# Editing a nanobody against a leukotriene A4 hydrolase-type domain

The target was a vertebrate protein annotated as containing a peptidase M1 leukotriene A4 hydrolase/aminopeptidase C-terminal domain. Its binding site was mostly helical, combining a largely hydrophobic surface (Val84, Tyr85, Gly88, Met91, Val92, Val120, Met124) with charged residues (Asp23, Arg55, Glu58, Glu89, Glu123).

The binder was a 119-residue nanobody, numbered here sequentially along its chain. All structures and binding effects below were computed, not measured.

Target sequence: MQNYVTFHGCGKIVPDQLVLLLDLLLEEKTFCAKTLQCLKKTYTLQEQDAEVRHRWCELVIKHKYTPSYKDVETFLLQDQAMGVYLYGELMVNEDARQQELAHRCFAAVRDQMDVSCVKVVGEMLF

Starting nanobody: QVKLQESGGGLVQPGESLTLSCAVSVRRSIIYIMGWYRQAPGKQREMVASISRGGNTEYLDSVKGRFTVSRDNTKNTVKLQMNSLKPEDTAIYYCNAGVLRRPSEDDYWGQGTQVTVSS

Structure prediction before any mutation:
Amino acid sequence: MQNYVTFHGCGKIVPDQLVLLLDLLLEEKTFCAKTLQCLKKTYTLQEQDAEVRHRWCELVIKHKYTPSYKDVETFLLQDQAMGVYLYGELMVNEDARQQELAHRCFAAVRDQMDVSCVKVVGEMLF
Amino acid sequence: QVKLQESGGGLVQPGESLTLSCAVSVRRSIIYIMGWYRQAPGKQREMVASISRGGNTEYLDSVKGRFTVSRDNTKNTVKLQMNSLKPEDTAIYYCNAGVLRRPSEDDYWGQGTQVTVSS
Repeated sequence: MQNYVTFHGCGKIVPDQLVLLLDLLLEEKTFCAKTLQCLKKTYTLQEQDAEVRHRWCELVIKHKYTPSYKDVETFLLQDQAMGVYLYGELMVNEDARQQELAHRCFAAVRDQMDVSCVKVVGEMLF
Repeated sequence: QVKLQESGGGLVQPGESLTLSCAVSVRRSIIYIMGWYRQAPGKQREMVASISRGGNTEYLDSVKGRFTVSRDNTKNTVKLQMNSLKPEDTAIYYCNAGVLRRPSEDDYWGQGTQVTVSS
């Protein structure tokens, strides 16, 4: 865990490298909360472009990192097209808090979503 | 990664039944669509049946009423019950699964299982 953060933690990193780094980190079975906190702070992940923020949300959801659930909520409310790809992830852990987040966000944005996406997300949530 | 394993193919006589099964091994993903495609020699691969996570099905017209697709969301398995088989159903049958995780992620395919209906 520490090696991934240290490997990319110094100097300049471009968005494509950050996407690649997060994809590699998503293959890890476990992360401690301290590593996730450091990763978010080092790269200001919540302010990156949509592809990076999507991977950050995947990490947050996968590891049940509750301090950054607001980043997931913000993403789902702001980017309905990319957000479609996170609702399944929120349901996979069978975690009441993640499920509630998914239902709340879906209810808030469903009228703005394409009809086919509403159907697919509804099938995942219900 | 996602792995698909088909089973249940074989050689049968016209009018007989077969059940195809596909187990999808996936880590931390919800499979939103599962289904079956087939490819006969010299023909294009065609969709035979699909089923969404909510149970909505689609069928190739020539198999409607004879084939039934079902899925078990807990086990991530999809089955194709093939009744009243005809020689024209002879093909390699491929399991297909779509994971709704990223826009660039292609569907996943099994290696195929042969179904042969003797003439």

## Leu100Gln

In the nanobody's CDR3, Leu100 rested against the target's Val84, Tyr85 and Met124. Replacing it with glutamine was expected to reduce affinity sharply. No reliable pose emerged, but a polar amide was probably a poor match for this greasy patch. The starting design stayed.

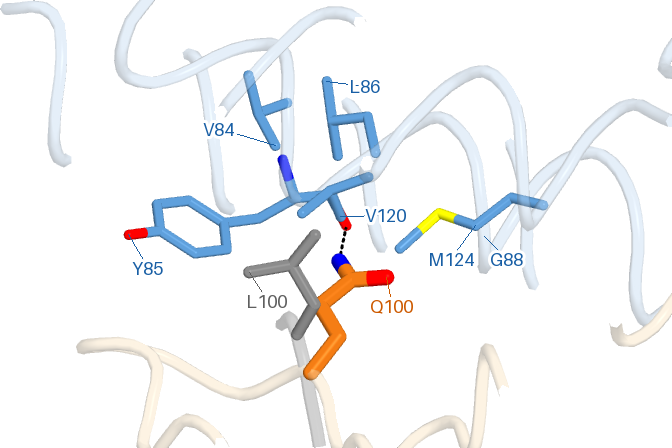
Leu100Gln near the target's Val84, Tyr85 and Met124, with the old side chain gray, the new one orange and target residues blue. The close-ups each come from a single predicted structure, whose polar contacts are dashed; only those that persist from model to model count as bonds in the text.

## Gly54Leu

Gly54, in CDR2, only grazed the target's Glu123. With leucine there, the nanobody was predicted to bind more weakly, and the edit was dropped. The complex could not be modelled with confidence, leaving the cause unclear.

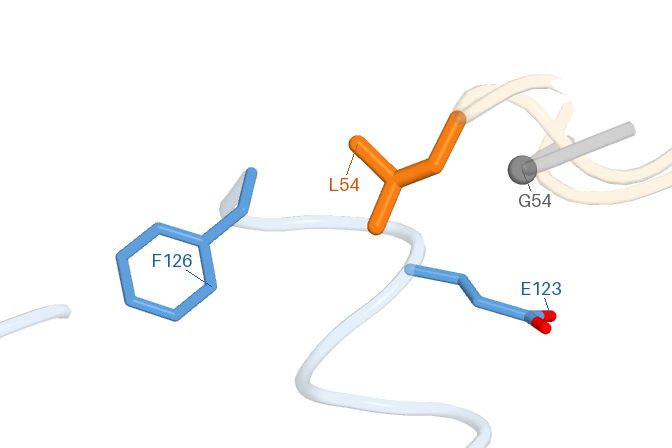
Gly54Leu beside the target's Glu123 and Phe126.

## Ser29Asn

CDR1's Ser29 lay at the edge of the interface, brushing the target's Glu89 and Val92. Asparagine left predicted affinity about the same and was not kept. Although the pose shifted and neighboring contacts rearranged, Asn29 itself merely skimmed Val92, suggesting that neither side chain contributed much.

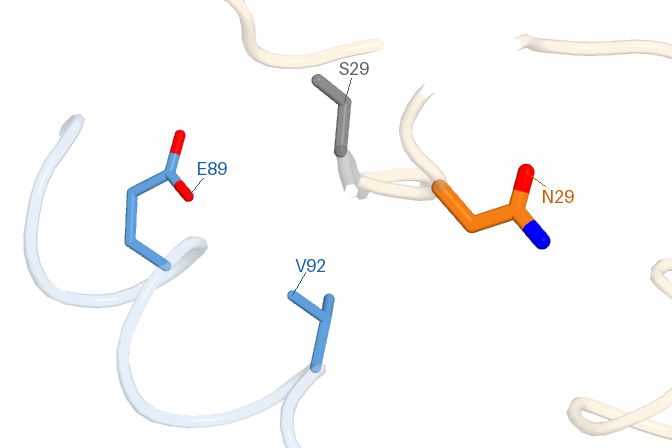
Ser29Asn with the target's Glu89 and Val92.

## Arg28Gln

Arg28, in CDR1, formed a salt bridge with the target's Glu89, hydrogen-bonded to Asn93 and leaned on Lys62 and Val92. The glutamine design was inferior by the score and was set aside. Its placement was uncertain, though losing a positive charge near acidic target residues was a plausible cause.

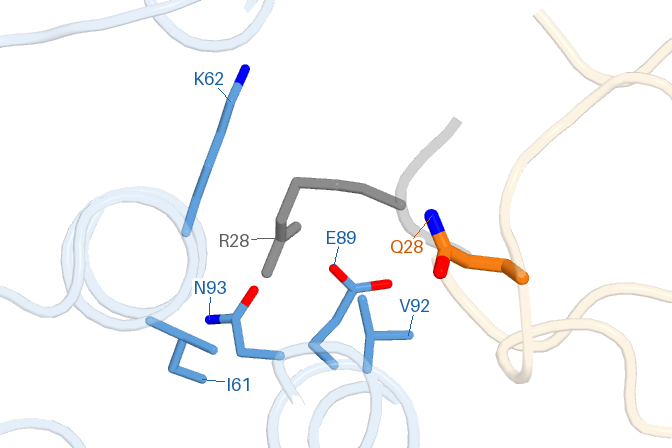
Arg28Gln laid onto the earlier design's pose, near the target's Lys62, Glu89, Val92 and Asn93.

## Arg102Gly/Pro103Ala

These edits shortened two CDR3 residues. Arg102 made salt bridges with the target's Asp23 and Glu58 while lying against the like-charged Arg55, and Pro103 sat on Met82 and Tyr85.

Together they were expected to reduce affinity, so neither was kept. Gly102 hardly reached Tyr85, Ala103 had no stable contact, and the pose moved, bringing the nanobody's Arg28 to the target's Asp23. Losing Arg102's salt bridges may have mattered, but this design could not separate the edits.

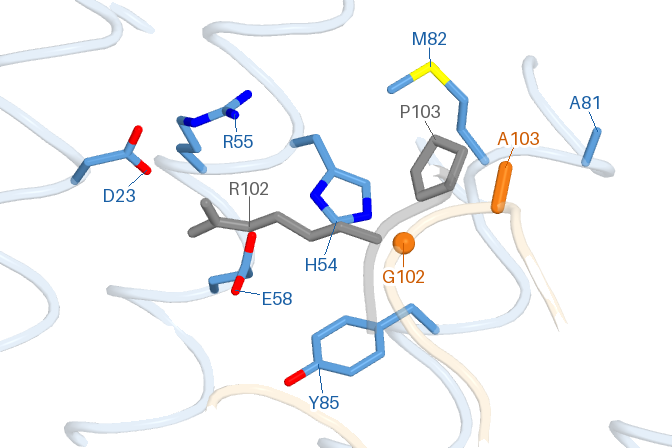
Arg102Gly/Pro103Ala with the target's Asp23, Arg55, Glu58, Met82 and Tyr85.

## Ser52Lys/Leu100Phe

Ser52, in CDR2, hydrogen-bonded to the target's Glu123, while Leu100 occupied the patch of Val84, Tyr85 and Met124. With lysine and phenylalanine in their places, the design was predicted to bind far more weakly and was discarded. There was no trustworthy pose to inspect. Either larger side chain could have crowded the interface.

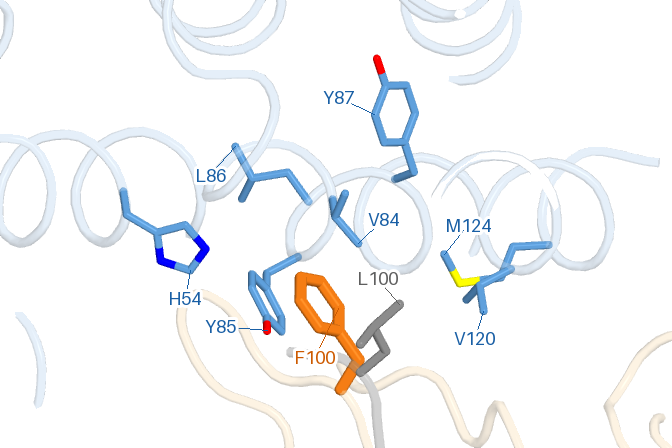
Leu100Phe laid onto the earlier design's pose, near the target's Val84, Tyr85 and Met124.

## Ile30Val/Val99Asp

CDR1's Ile30 nestled against the target's Gly88, Met91, Val92 and Met124, whereas CDR3's Val99 had no consistent target contact. Changing them to valine and aspartate gave a design far inferior by the score, with no dependable pose. Valine may have filled the space less well, or aspartate may have disturbed CDR3. The starting design remained the best so far.

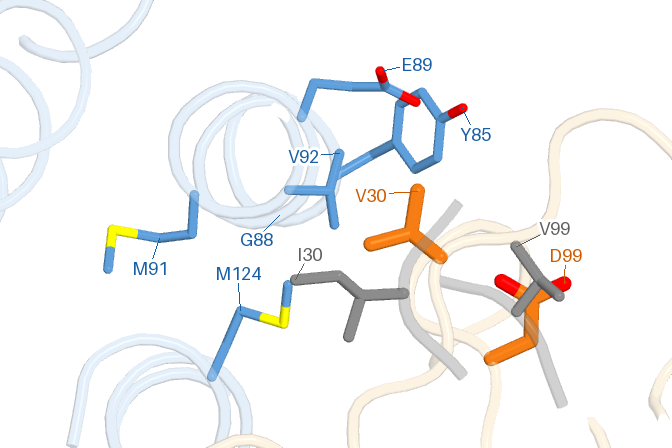
Ile30Val/Val99Asp with the target's Gly88, Met91, Val92 and Met124.

## Pro103Gly

This time Pro103, which lay on the target's Met82 and Tyr85, was changed alone. Glycine was expected to enhance affinity greatly, making this the best design so far.

Gly103 made no lasting target contact, but the pose shifted. The nanobody's Arg28 gained a salt bridge with the target's Glu27, and Ile30 picked up Tyr85 and Glu89. In exchange, Arg28 left Lys62, Ile30 left Met91, and Ser52 lost its hydrogen bond to Glu123. Swapping rigid proline for flexible glycine perhaps let CDR3, with Arg102 intact, settle into a better fit.

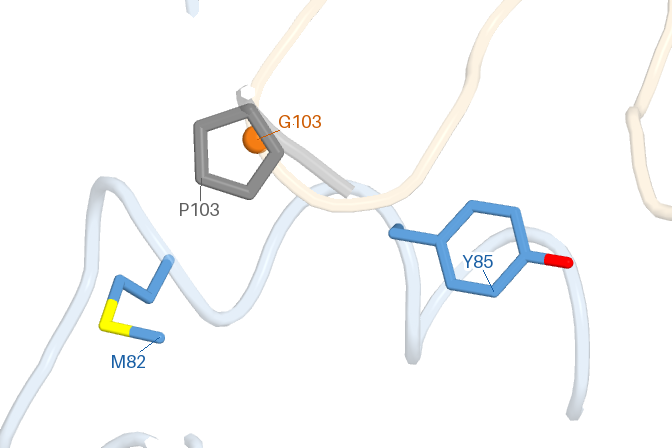
Pro103Gly beside the target's Met82 and Tyr85.

## Arg102Val

In the Gly103 design, Arg102 bridged the target's Asp23 and Glu58 and lay along His54 and Arg55. A valine there was predicted to make binding much weaker and was not adopted. Val102 touched His54 and Tyr85, but both salt bridges vanished, as did the one from the nanobody's Arg28 to Glu27. Hydrophobic contact apparently could not replace the charge pairing.

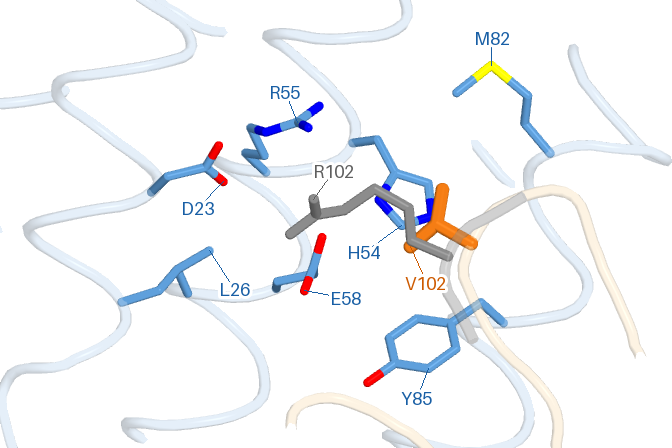
Arg102Val among the target's Asp23, His54, Arg55, Glu58 and Tyr85.

## Ile33Arg

Ile33, in CDR1, pressed against the target's Glu123, a hydrocarbon side chain beside an acidic one. With arginine, the nanobody was predicted to bind more tightly, and it became the best design so far. Arg33 kept the packing and added a salt bridge to Glu123. That likely explained the gain, since arginine offers both an aliphatic stem and a positive tip.

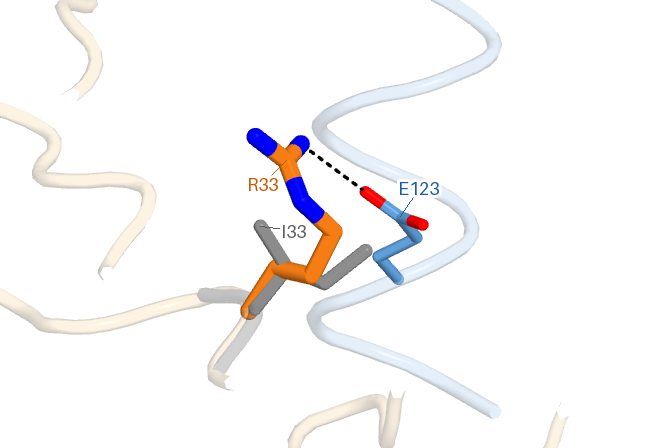
Ile33Arg next to the target's Glu123.

## Arg102Thr

Arg102, still paired with the target's Asp23 and Glu58, was next changed to threonine. The result was far inferior by the score, so arginine stayed. Thr102 retained only the contact with His54. Polarity alone seemed insufficient, as threonine has neither arginine's reach nor its charge.

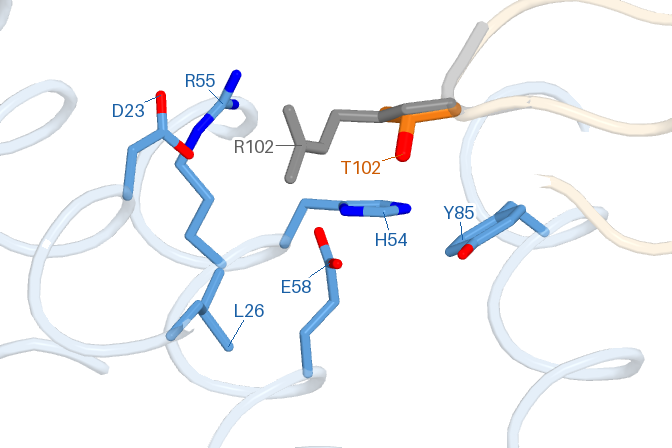
Arg102Thr with the target's Asp23, His54, Arg55 and Glu58.

## Arg53Tyr/Gly54Gln

In CDR2, Arg53 now lay across the target's Val92 and Met124, formed a salt bridge with Glu94 and shared a backbone hydrogen bond with Glu123. Gly54 scarcely met Glu123 and Phe126. Tyrosine and glutamine together were expected to enhance affinity, and both joined Gly103 and Arg33 in the best design so far.

Tyr53 gave up the salt bridge but preserved the packing and backbone bond. Gln54 hydrogen-bonded to the backbone of Met124 and contacted Leu125 and Phe126, while the nanobody's Ser52 lost a bond to the Phe126 backbone. An aromatic ring may have suited the hydrophobic surface, and glutamine offered a hydrogen bond that the earlier leucine side chain could not. Neither edit was tested alone, so the credit belonged to the pair.

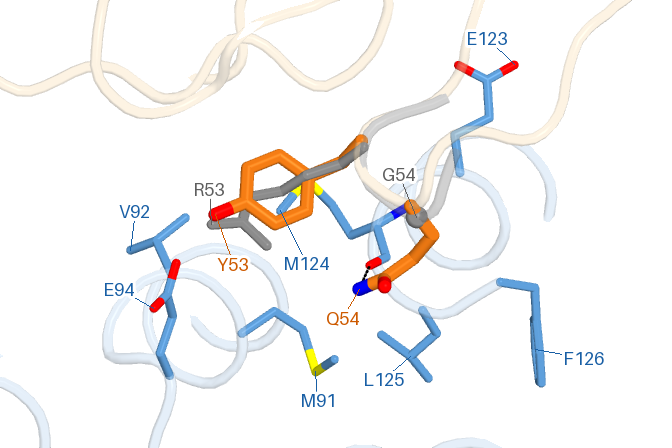
Arg53Tyr/Gly54Gln with the target's Val92, Glu94, Glu123, Met124, Leu125 and Phe126.

## Ile30Leu/Tyr32Phe

Within CDR1, Ile30 contacted the target's Tyr85, Gly88, Glu89, Val92 and Met124, and Tyr32 covered Val120, Glu123 and Met124. The leucine and phenylalanine version was about level by the score and was not carried forward. Leu30 lost only Met124, and Phe32 kept all of tyrosine's partners. Similar hydrophobic bulk seemed to suffice, with little need for the tyrosine hydroxyl.

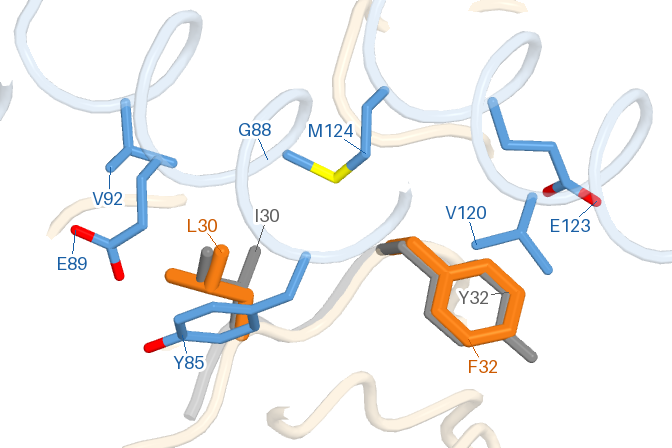
Ile30Leu/Tyr32Phe against the target's Tyr85, Gly88, Val92, Val120 and Met124.

## Arg102Phe

Here phenylalanine replaced Arg102, the partner of the target's Asp23 and Glu58. The design was predicted to bind more weakly and was not retained. Phe102 lay against His54 and Met82, while the nanobody's Arg28 took up a salt bridge with Asp23, close to the like-charged Arg55. The ring's packing and that substitute bridge may have softened the loss relative to valine and threonine.

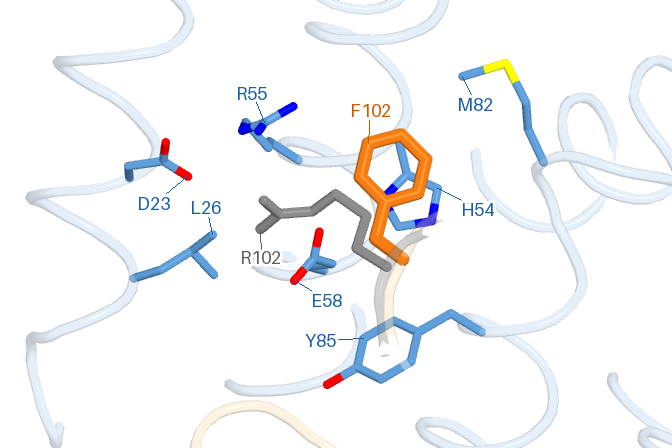
Arg102Phe near the target's Asp23, His54, Glu58 and Met82.

## Ile30Val/Tyr53Met

Ile30 spanned the target's Tyr85, Gly88, Glu89, Val92 and Met124, while Tyr53 rested on Val92 and Met124 and bonded to Glu123 through its backbone. Substituting valine and methionine was expected to reduce affinity, and neither was kept.

Val30 lost Glu89 and Met124, whereas Met53 kept tyrosine's contacts and added Met91. A few contacts also appeared elsewhere, including a salt bridge from the nanobody's Arg27 to the target's Glu27. Valine may have been too small, as both designs containing it fared worse, but each carried a second edit.

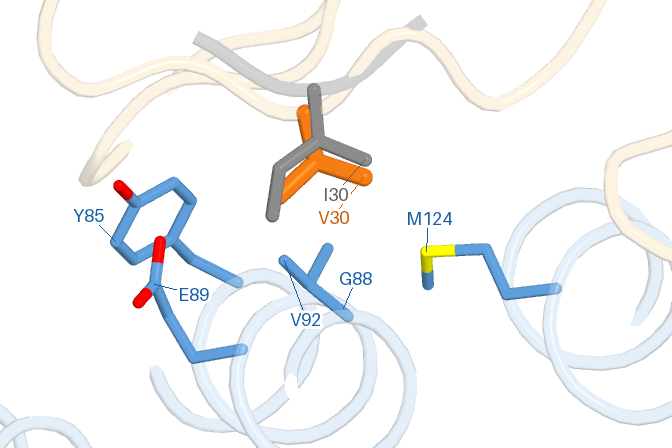
Ile30Val with the target's Tyr85, Gly88, Glu89, Val92 and Met124.

## The best design

The overall best combined Ile33Arg/Arg53Tyr/Gly54Gln/Pro103Gly. It was predicted to bind far more tightly than the starting nanobody, with a confidently modelled interface.

Final nanobody: QVKLQESGGGLVQPGESLTLSCAVSVRRSIIYRMGWYRQAPGKQREMVASISYQGNTEYLDSVKGRFTVSRDNTKNTVKLQMNSLKPEDTAIYYCNAGVLRRGSEDDYWGQGTQVTVSS

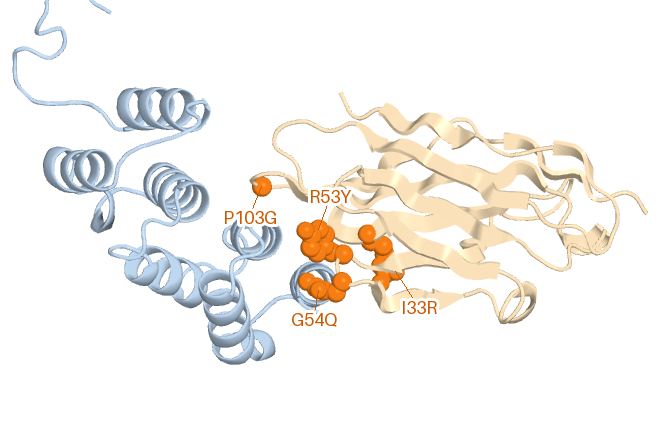
The whole final complex, with the target pale blue, the nanobody pale orange and side chains that differ from the start as orange spheres.

## What this target wants

The predictions favored hydrophobic side chains over the target's Val84, Tyr85, Val92, Val120 and Met124. On the nanobody, that meant leucine at 100, isoleucine or leucine at 30, and an aromatic ring at 32. Tyr53 and Gln54, as a pair, extended the interface to the target's last residues.

Around that core, they favored arginine at 102 for the target's Asp23 and Glu58, and at 33 for Glu123. Glycine was preferred to proline at 103, despite making no steady contact.

The predictions argued most clearly against replacing Arg102 with an uncharged residue or Leu100 with glutamine. Gln28 and Leu54 also fared poorly in the starting design. Valine at 30, methionine at 53, lysine at 52, aspartate at 99 and phenylalanine at 100 called for caution too, although each was tested only alongside another edit.